Scientist: The target is the ATP synthase epsilon chain of Wigglesworthia glossinidia brevipalpis: MNNKFYQLTVISAENFIFSNLVKKSNITGSEGNLGILPGHAPLITKIKPGLIHIISSKNIEEYIYLSGGILEINSNVVTVLADTAIRGKEIDEKKAIESKKNAEELILKSKERHEYIRAVIELSKAIAKLRVCKLSNK

Its site is mostly strands and loops. Our starting nanobody, numbered sequentially rather than by an antibody scheme, is: QLQLVESGGGLVQAGGSMRLSCAASGSIASDPMGWHRQAPGKQRELVAAIGKRRILYDDSVKGRFTISRDNTKNTVYLQMNSLKVEDTAVYYCARVARRNGILGIYWGQGTQVTVSS

Backbone model:
């Protein structure tokens, strides 16, 4: 009957961010795109910093920044758990620009591999936030 | 231990009211909490959620249901007013918490709500 939609829930450590019937969603990160349509096979996977693009059952588009986390797909129910998730309209662009600059400086100044890796992750998060801001303001 | 115990379900006539409770082990002050429901033959869906800075409701329950929490009792409530037959479902309490560094969703066993016409 309802082969056109699936239940999508996006949850952060602090809040439930989004929960509704959707036509499709697309998770975009450094490793490429993952498109999710109704009837998608079961999947549990880690996701890296990026975004999710949502087209609701009412054809409303939305972009949500994801700091990374876990994606679970099962029986037409899709759950995204992220430490941080921010709707595009709520992202503080100035803060994201500052975070990008700070991460770039840490990459240049890091003396240890673990410091470098952390800085690269923070850069990925800042870039993803800025991309979500741009997409949400079109 | 992350235990959730729902109570308050039962049979109620359409137009009536009912309050569900979810008692949690340990402090819930920092944890997003939610009520989900699953009607026969349907997928589990979010009804209401309460987090650090926001409350979220499904459109079908806005104005009729209210989620709240009492952090001193580690309990989350769902006040359901103007109940409809369509609200018949098993209602589950959900808690988003980190265990051993891993963020997860933890569920109660559910409580049946049946709305008769």
């Amino acid at each position: 009957m309802n082969n056109k939609f699936y239940q999508l829930t996006v949850i952060s450590a602090e809040n439930f961010i989004f929960s509704n019937l959707v036509k499709k969603s697309n998770i975009t990160g450094s490793e490429g795109n993952l498109g999710i349509l109704p009837g998608h096979a079961p999947l549990i996977t880690k996701i890296k910093p990026g975004l999710i693009h949502i087209i609701s059952s009412k054809n409303i588009e939305e972009y949500i920044y994801l700091s990374g986390g876990i994606l679970e797909i099962n029986s037409n129910v899709v759950t995204v758990l992220a430490d941080t998730a921010i709707r595009g309209k709520e992202i503080d662009e100035k803060k994201a620009i500052e975070s990008k600059k700070n991460a770039e400086e840490l990459i240049l100044k890091s003396k240890e591999r673990h410091e470098y890796i952390r800085a690269v992750i923070e850069l990925s998060k800042a870039i993803a936030k800025l991309r979500v801001c741009k997409l949400s303001n079109k | 231990q992350l235990q959730l115990v729902e109570s308050g379900g039962g049979l109620v006539q359409a137009g009536g009211s009912m309050r569900l409770s979810c008692a949690a082990s340990g402090s819930i002050a920092s944890d997003p909490m939610g009520w989900h429901r699953q009607a026969p033959g349907k997928q589990r869906e979010l009804v209401a959620a309460i987090g650090k800075r926001r409350i979220l409701y499904d459109d079908s329950v806005k104005g009729r249901f209210t989620i709240s929490r009492d952090n001193t009792k580690n309990t989350v409530y769902l006040q359901m007013n103007s109940l409809k037959v369509e609200d018949t479902a098993v209602y589950y309490c959900a808690r988003v918490a980190r265990r051993n560094g891993i963020l997860g969703i933890y569920w109660g066993q559910g409580t049946q709500v049946t709305v008769s016409s």

Colleague: However plausible they sound, the structures and binding effects here are all computed, not measured.

Scientist: Binder Gly34, in CDR1, grazes target Phe16. Would p.Gly34Phe strengthen the grip?

Colleague: No, the predicted grip is far weaker, and no reliable bound arrangement emerges. There is probably too little room for a ring.

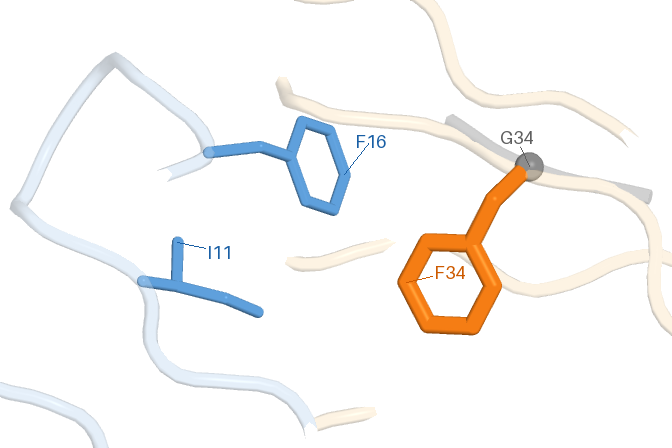
The p.Gly34Phe swap near target Ile11 and Phe16, with the old residue overlaid in gray, the new orange and the target's blue. These views use one predicted model apiece and draw its polar contacts as dashes; the text goes by what most predictions agree on, which may be fewer bonds.

Scientist: Binder Asp31 has no steady contact, Arg53 salt-bridges target Glu14 and bonds to Asn15, and binder Ile105 touches target Ile11 and Leu81. How do p.Asp31Ser, p.Arg53Thr and p.Ile105Met affect recognition?

Colleague: Predicted recognition improves, so this becomes the working design. Thr53 trades the salt bridge for another hydrogen bond to target Asn15, Met105 lies against target Ile11 and Phe16, and Ser31 stays unengaged. A compact polar group and a flexible hydrophobic chain may fit better, but their contributions are inseparable.

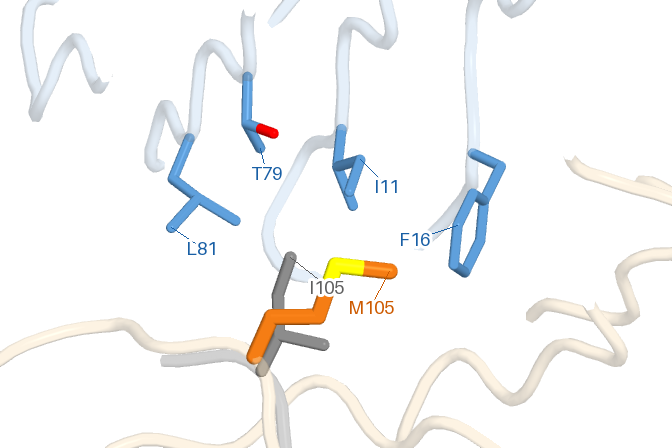
The p.Ile105Met swap beside target Ile11, Phe16, Thr79 and Leu81.

Scientist: Binder Thr53 bonds to target Asn15, and binder Arg98 salt-bridges target Asp83. Could p.Thr53Tyr with p.Arg98His tighten the hold?

Colleague: No, the modelled hold is far looser. Tyr53 rests against Asn15, keeping only the backbone bond, while His98 hydrogen-bonds to Asp83. Losing the charge pair may contribute.

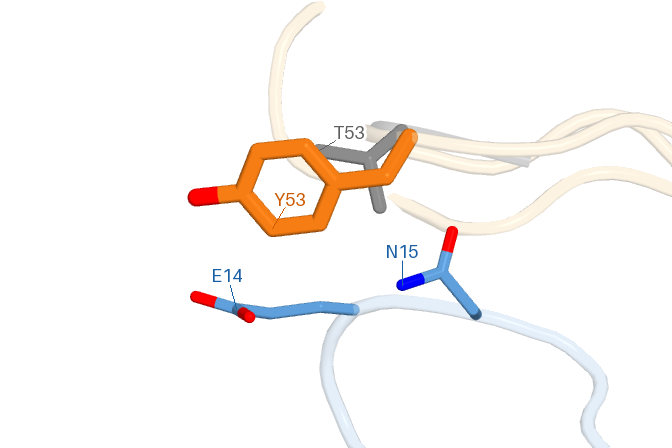
The p.Thr53Tyr swap beside target Glu14 and Asn15.

Scientist: CDR2's Lys52 and Arg54 salt-bridge target Glu14 and Glu90 respectively, while binder Met105 touches target Ile11 and Phe16. Would p.Lys52Asn, p.Arg54Ile and p.Met105Phe strengthen the grip?

Colleague: No, predicted binding weakens sharply, with no dependable placement. Removing positive charges facing acidic residues is a plausible cause, though the added ring could matter too.

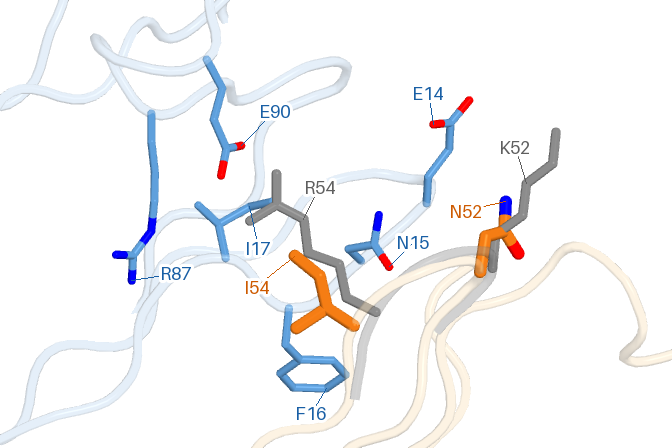
The p.Arg54Ile and p.Lys52Asn swaps near target Glu14, Asn15, Arg87 and Glu90.

Scientist: Binder Ser30 skims target Ala13, and binder Thr53 bonds to target Asn15. What do p.Ser30Ile and p.Thr53Tyr do to recognition?

Colleague: It suffers badly in the prediction. Ile30 only brushes target Ala13 and Glu14. Tyr53 again keeps just the backbone bond, and binder Leu56 leaves target Phe16; either loss might contribute.

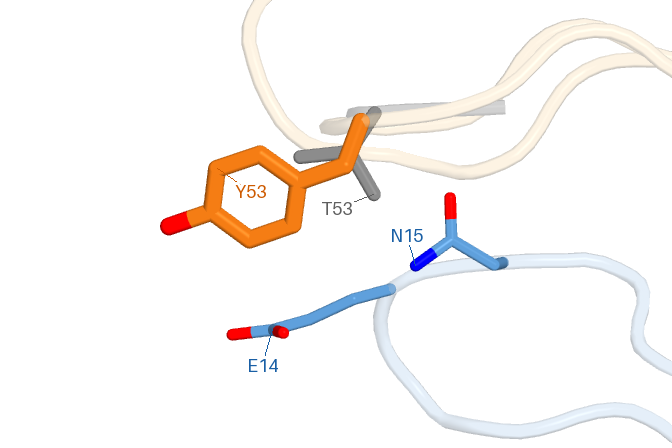
The p.Thr53Tyr swap with target Glu14 and Asn15.

Scientist: CDR3's Gly104 hardly reaches target Leu81. Could p.Gly104Arg give a tighter hold?

Colleague: Yes, slightly tighter as computed, and it joins the working design. Arg104 still only grazes Leu81, so its own contacts don't explain the gain. Binder Leu103 now meets target Ala82, suggesting an indirect effect.

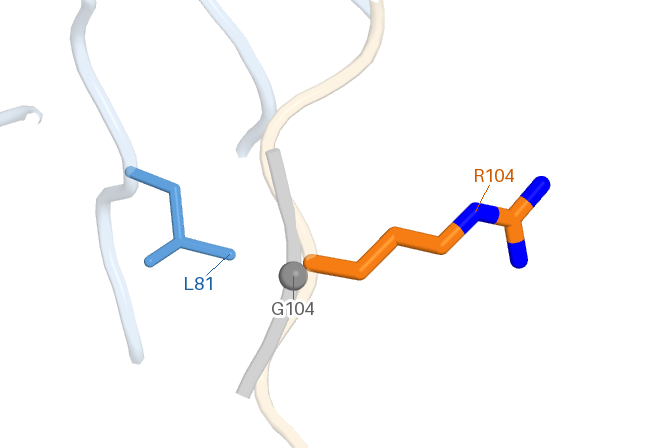
The p.Gly104Arg swap beside target Leu81.

Scientist: Binder Leu103 covers target Ala13, Leu81 and Ala82, while binder Thr53 bonds to target Asn15. Would p.Thr53Arg with p.Leu103Phe strengthen the grip?

Colleague: No, the predicted grip is much weaker, although Arg53 and binder Arg104 gain salt bridges to target Glu14 and Glu72. Phe103 misses Ala82, and binder His36, Leu46 and Leu56 all leave target Phe16. Lost packing apparently outweighs added charge pairs.

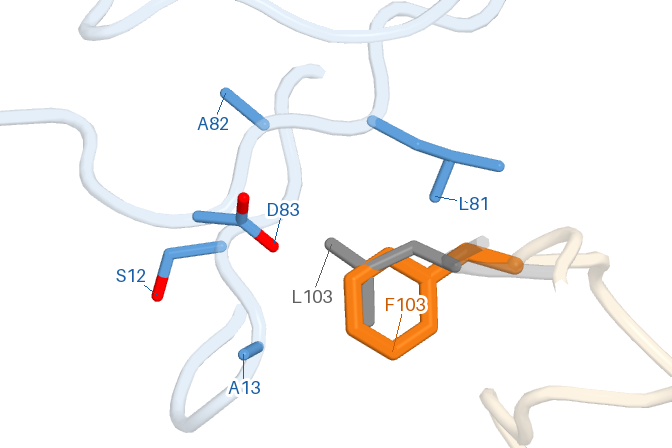
The p.Leu103Phe swap near target Ala13, Leu81 and Ala82.

Scientist: Binder Ala49 sits against target Phe16, and binder Gly51 brushes target Glu14 and Asn15. Can you explain how p.Ala49Gln with p.Gly51Tyr affects recognition?

Colleague: Modelled recognition suffers greatly, and the mutant finds no convincing orientation. One or both positions probably need to stay small.

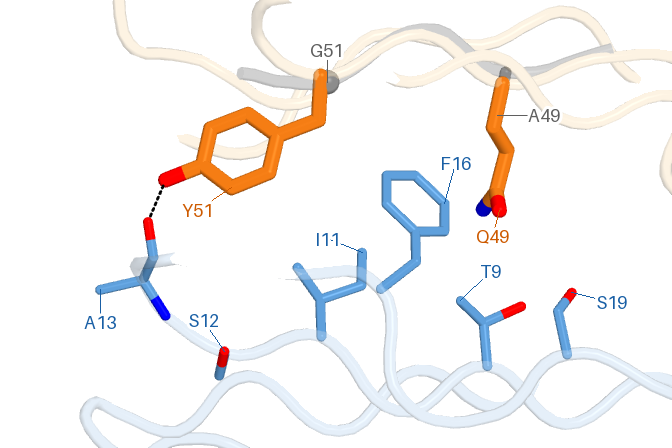
The p.Gly51Tyr and p.Ala49Gln swaps, with the old binder overlaid, near target Ile11, Ala13 and Phe16.

Scientist: Binder Gly34 grazes target Phe16, and binder Arg98 pairs with target Asp83. Could p.Gly34Tyr with p.Arg98Tyr tighten the hold?

Colleague: No, a far looser hold is predicted, without a trustworthy placement. Crowding at 34 may suffice, and tyrosine also lacks arginine's charge.

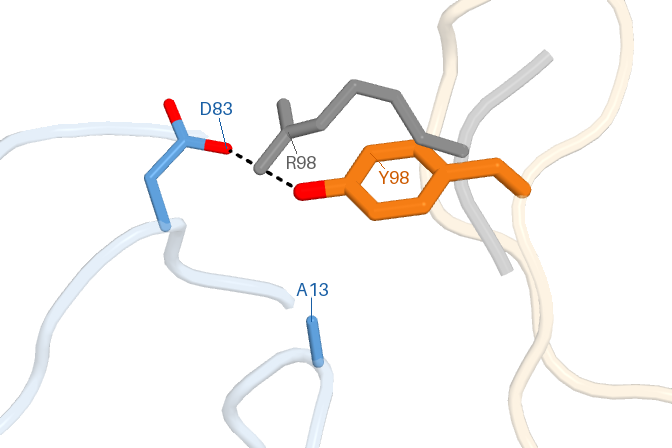
The p.Arg98Tyr swap beside target Ala13 and Asp83.

Scientist: Binder Thr53 bonds to target Asn15; binder Leu56 and Met105 touch target Phe16, the latter also Ile11. Would p.Thr53Arg, p.Leu56Tyr and p.Met105Ile strengthen the grip?

Colleague: No, the computed grip weakens greatly. Arg53 regains target Glu14, but Tyr56 shifts to target Phe18 and Ser19, and Ile105 exchanges Phe16 for target Leu81. Binder His36 also leaves Phe16, so uncovering that ring may be costly.

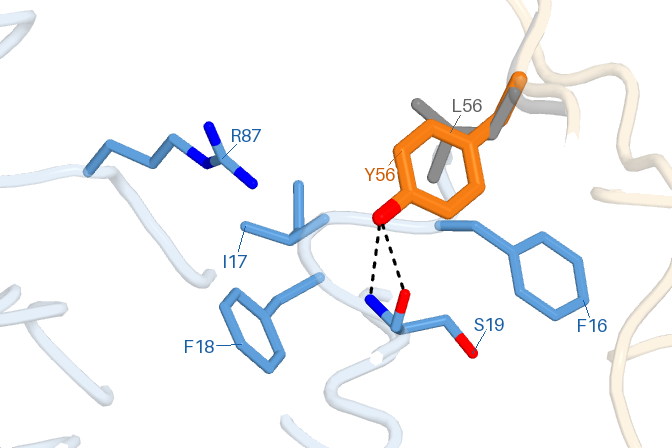
The p.Leu56Tyr swap near target Phe16, Phe18 and Ser19.

Scientist: Starting from those same contacts with target Phe16 and Ile11, how do p.Leu56Met and p.Met105Arg affect recognition?

Colleague: Predicted recognition improves slightly, and both enter the working design. Met56 keeps Phe16 and adds target Ile17. Arg105 leaves Phe16 but keeps Ile11 and hydrogen-bonds to target Thr79. Methionine's flexibility could help, as could arginine's combination of hydrocarbon stem and polar tip.

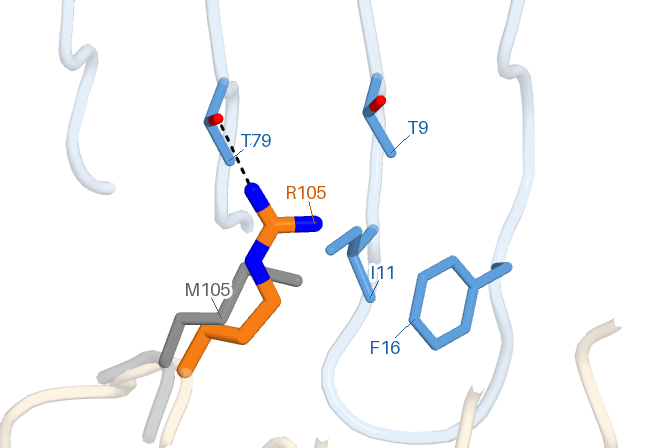
The p.Met105Arg swap beside target Ile11, Phe16 and Thr79.

Scientist: Binder Gly34 skims target Phe16, binder Met56 touches target Phe16 and Ile17, and binder Arg98 pairs with target Asp83. Could p.Gly34Ile, p.Met56Trp and p.Arg98Met tighten the hold?

Colleague: No, the modelled hold loosens greatly. Ile34 grazes target Ile11, Trp56 exchanges Ile17 for target Ser19, and Met98 touches Asp83 without a salt bridge. Binder Pro32 and His36 lose Phe16, perhaps displaced by the added bulk.

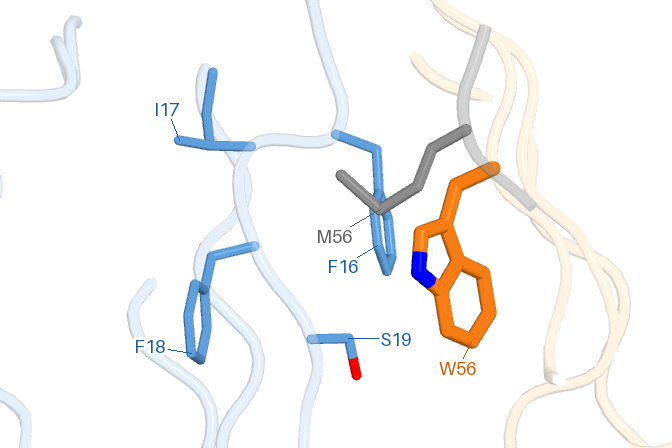
The p.Met56Trp swap alongside target Phe16 through Ser19.

Scientist: Binder Pro32 nestles against target Ile11 and Ala13 through Phe16; binder Thr53 and Arg98 engage target Asn15 and Asp83. Would p.Pro32Lys, p.Thr53Asn and p.Arg98Lys strengthen the grip?

Colleague: No, predicted binding is far weaker. Asn53 and Lys98 preserve their bonds, and Lys32 keeps most neighbours, so contacts explain this poorly. Proline's rigidity may matter, or binder His36 losing Phe16.

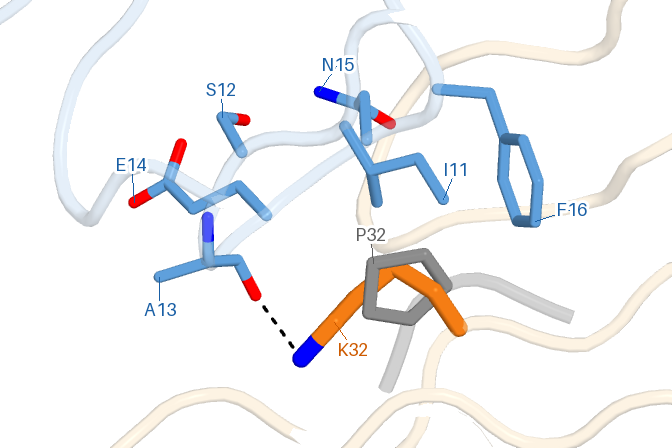
The p.Pro32Lys swap alongside target Ile11 through Phe16.

Scientist: Binder Gly34 and Arg104 graze target Phe16 and Leu81 respectively, while binder Arg54 engages target Asn15 and Glu90. I wonder how p.Gly34Val, p.Arg54Lys and p.Arg104Phe affect recognition.

Colleague: Computed recognition suffers severely, leaving the mutant's placement uncertain. That fits crowding at 34, without clearing the other swaps.

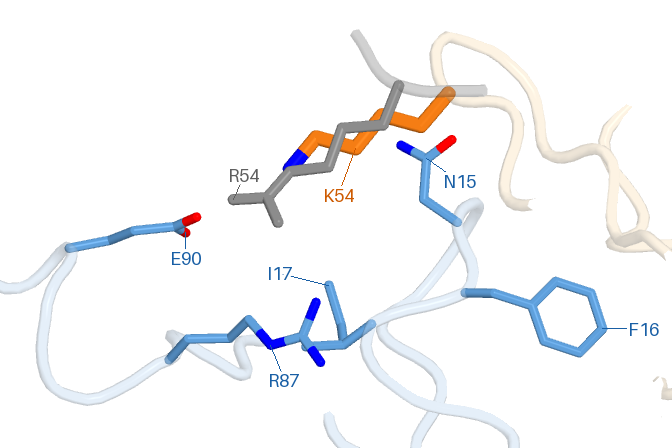
The p.Arg54Lys swap near target Asn15, Arg87 and Glu90.

Scientist: In CDR3, Val96 contacts target Ile11, Phe16 and Leu81, while binder Ile102 brushes target Ile70. Could p.Val96Phe with p.Ile102Val tighten the hold?

Colleague: No, the predicted hold is looser. Phe96 keeps those partners and Val102 settles against Ile70, but binder His36, Leu46 and Met56 lose target Phe16, Ser19 and Ile17 respectively. The larger ring may push them away.

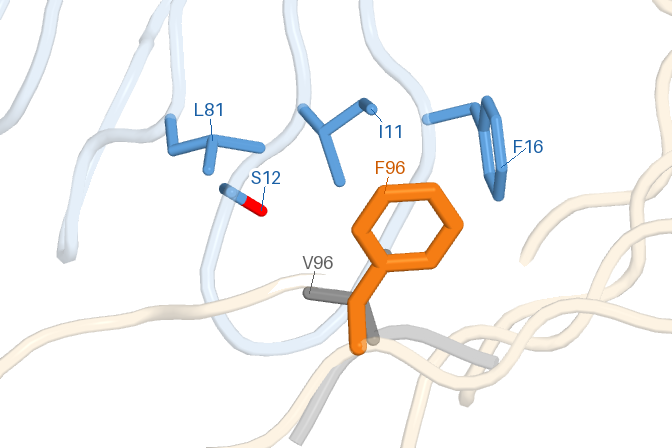
The p.Val96Phe swap among target Ile11, Phe16 and Leu81.

Scientist: Which design comes out best overall?

Colleague: The one carrying p.Asp31Ser, p.Arg53Thr, p.Leu56Met, p.Gly104Arg and p.Ile105Arg. It is predicted to bind far better than the start, with a confidently modelled interface: QLQLVESGGGLVQAGGSMRLSCAASGSIASSPMGWHRQAPGKQRELVAAIGKTRIMYDDSVKGRFTISRDNTKNTVYLQMNSLKVEDTAVYYCARVARRNGILRRYWGQGTQVTVSS

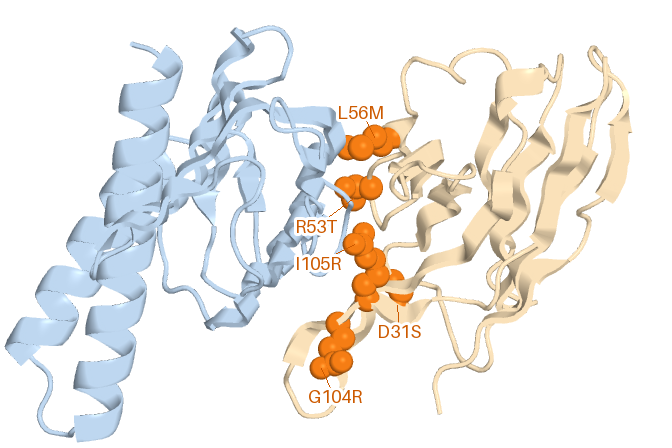
The final complex, with the target pale blue, the binder pale orange and changed side chains as orange spheres.

Scientist: So what does this target want from a binder?

Colleague: The predictions favor snug, mostly hydrophobic packing around target Phe16, from binder Pro32, His36, Leu46, Ala49, Met56 and Val96, with binder Leu103 covering target Ala13, Leu81 and Ala82. Around that core, they favor positive side chains at binder 52, 54 and 98, facing target Glu14, Glu90 and Asp83. A small hydrogen-bonding residue at binder 53 appears to suit target Asn15, and a long, polar-tipped one at binder 105 suits target Ile11 and Thr79.

They argue against enlarging binder Gly34, adding aromatic bulk around the core, or trading Phe16 packing for extra salt bridges. Most swaps come in groups, though, so preferences at single positions remain largely inferences.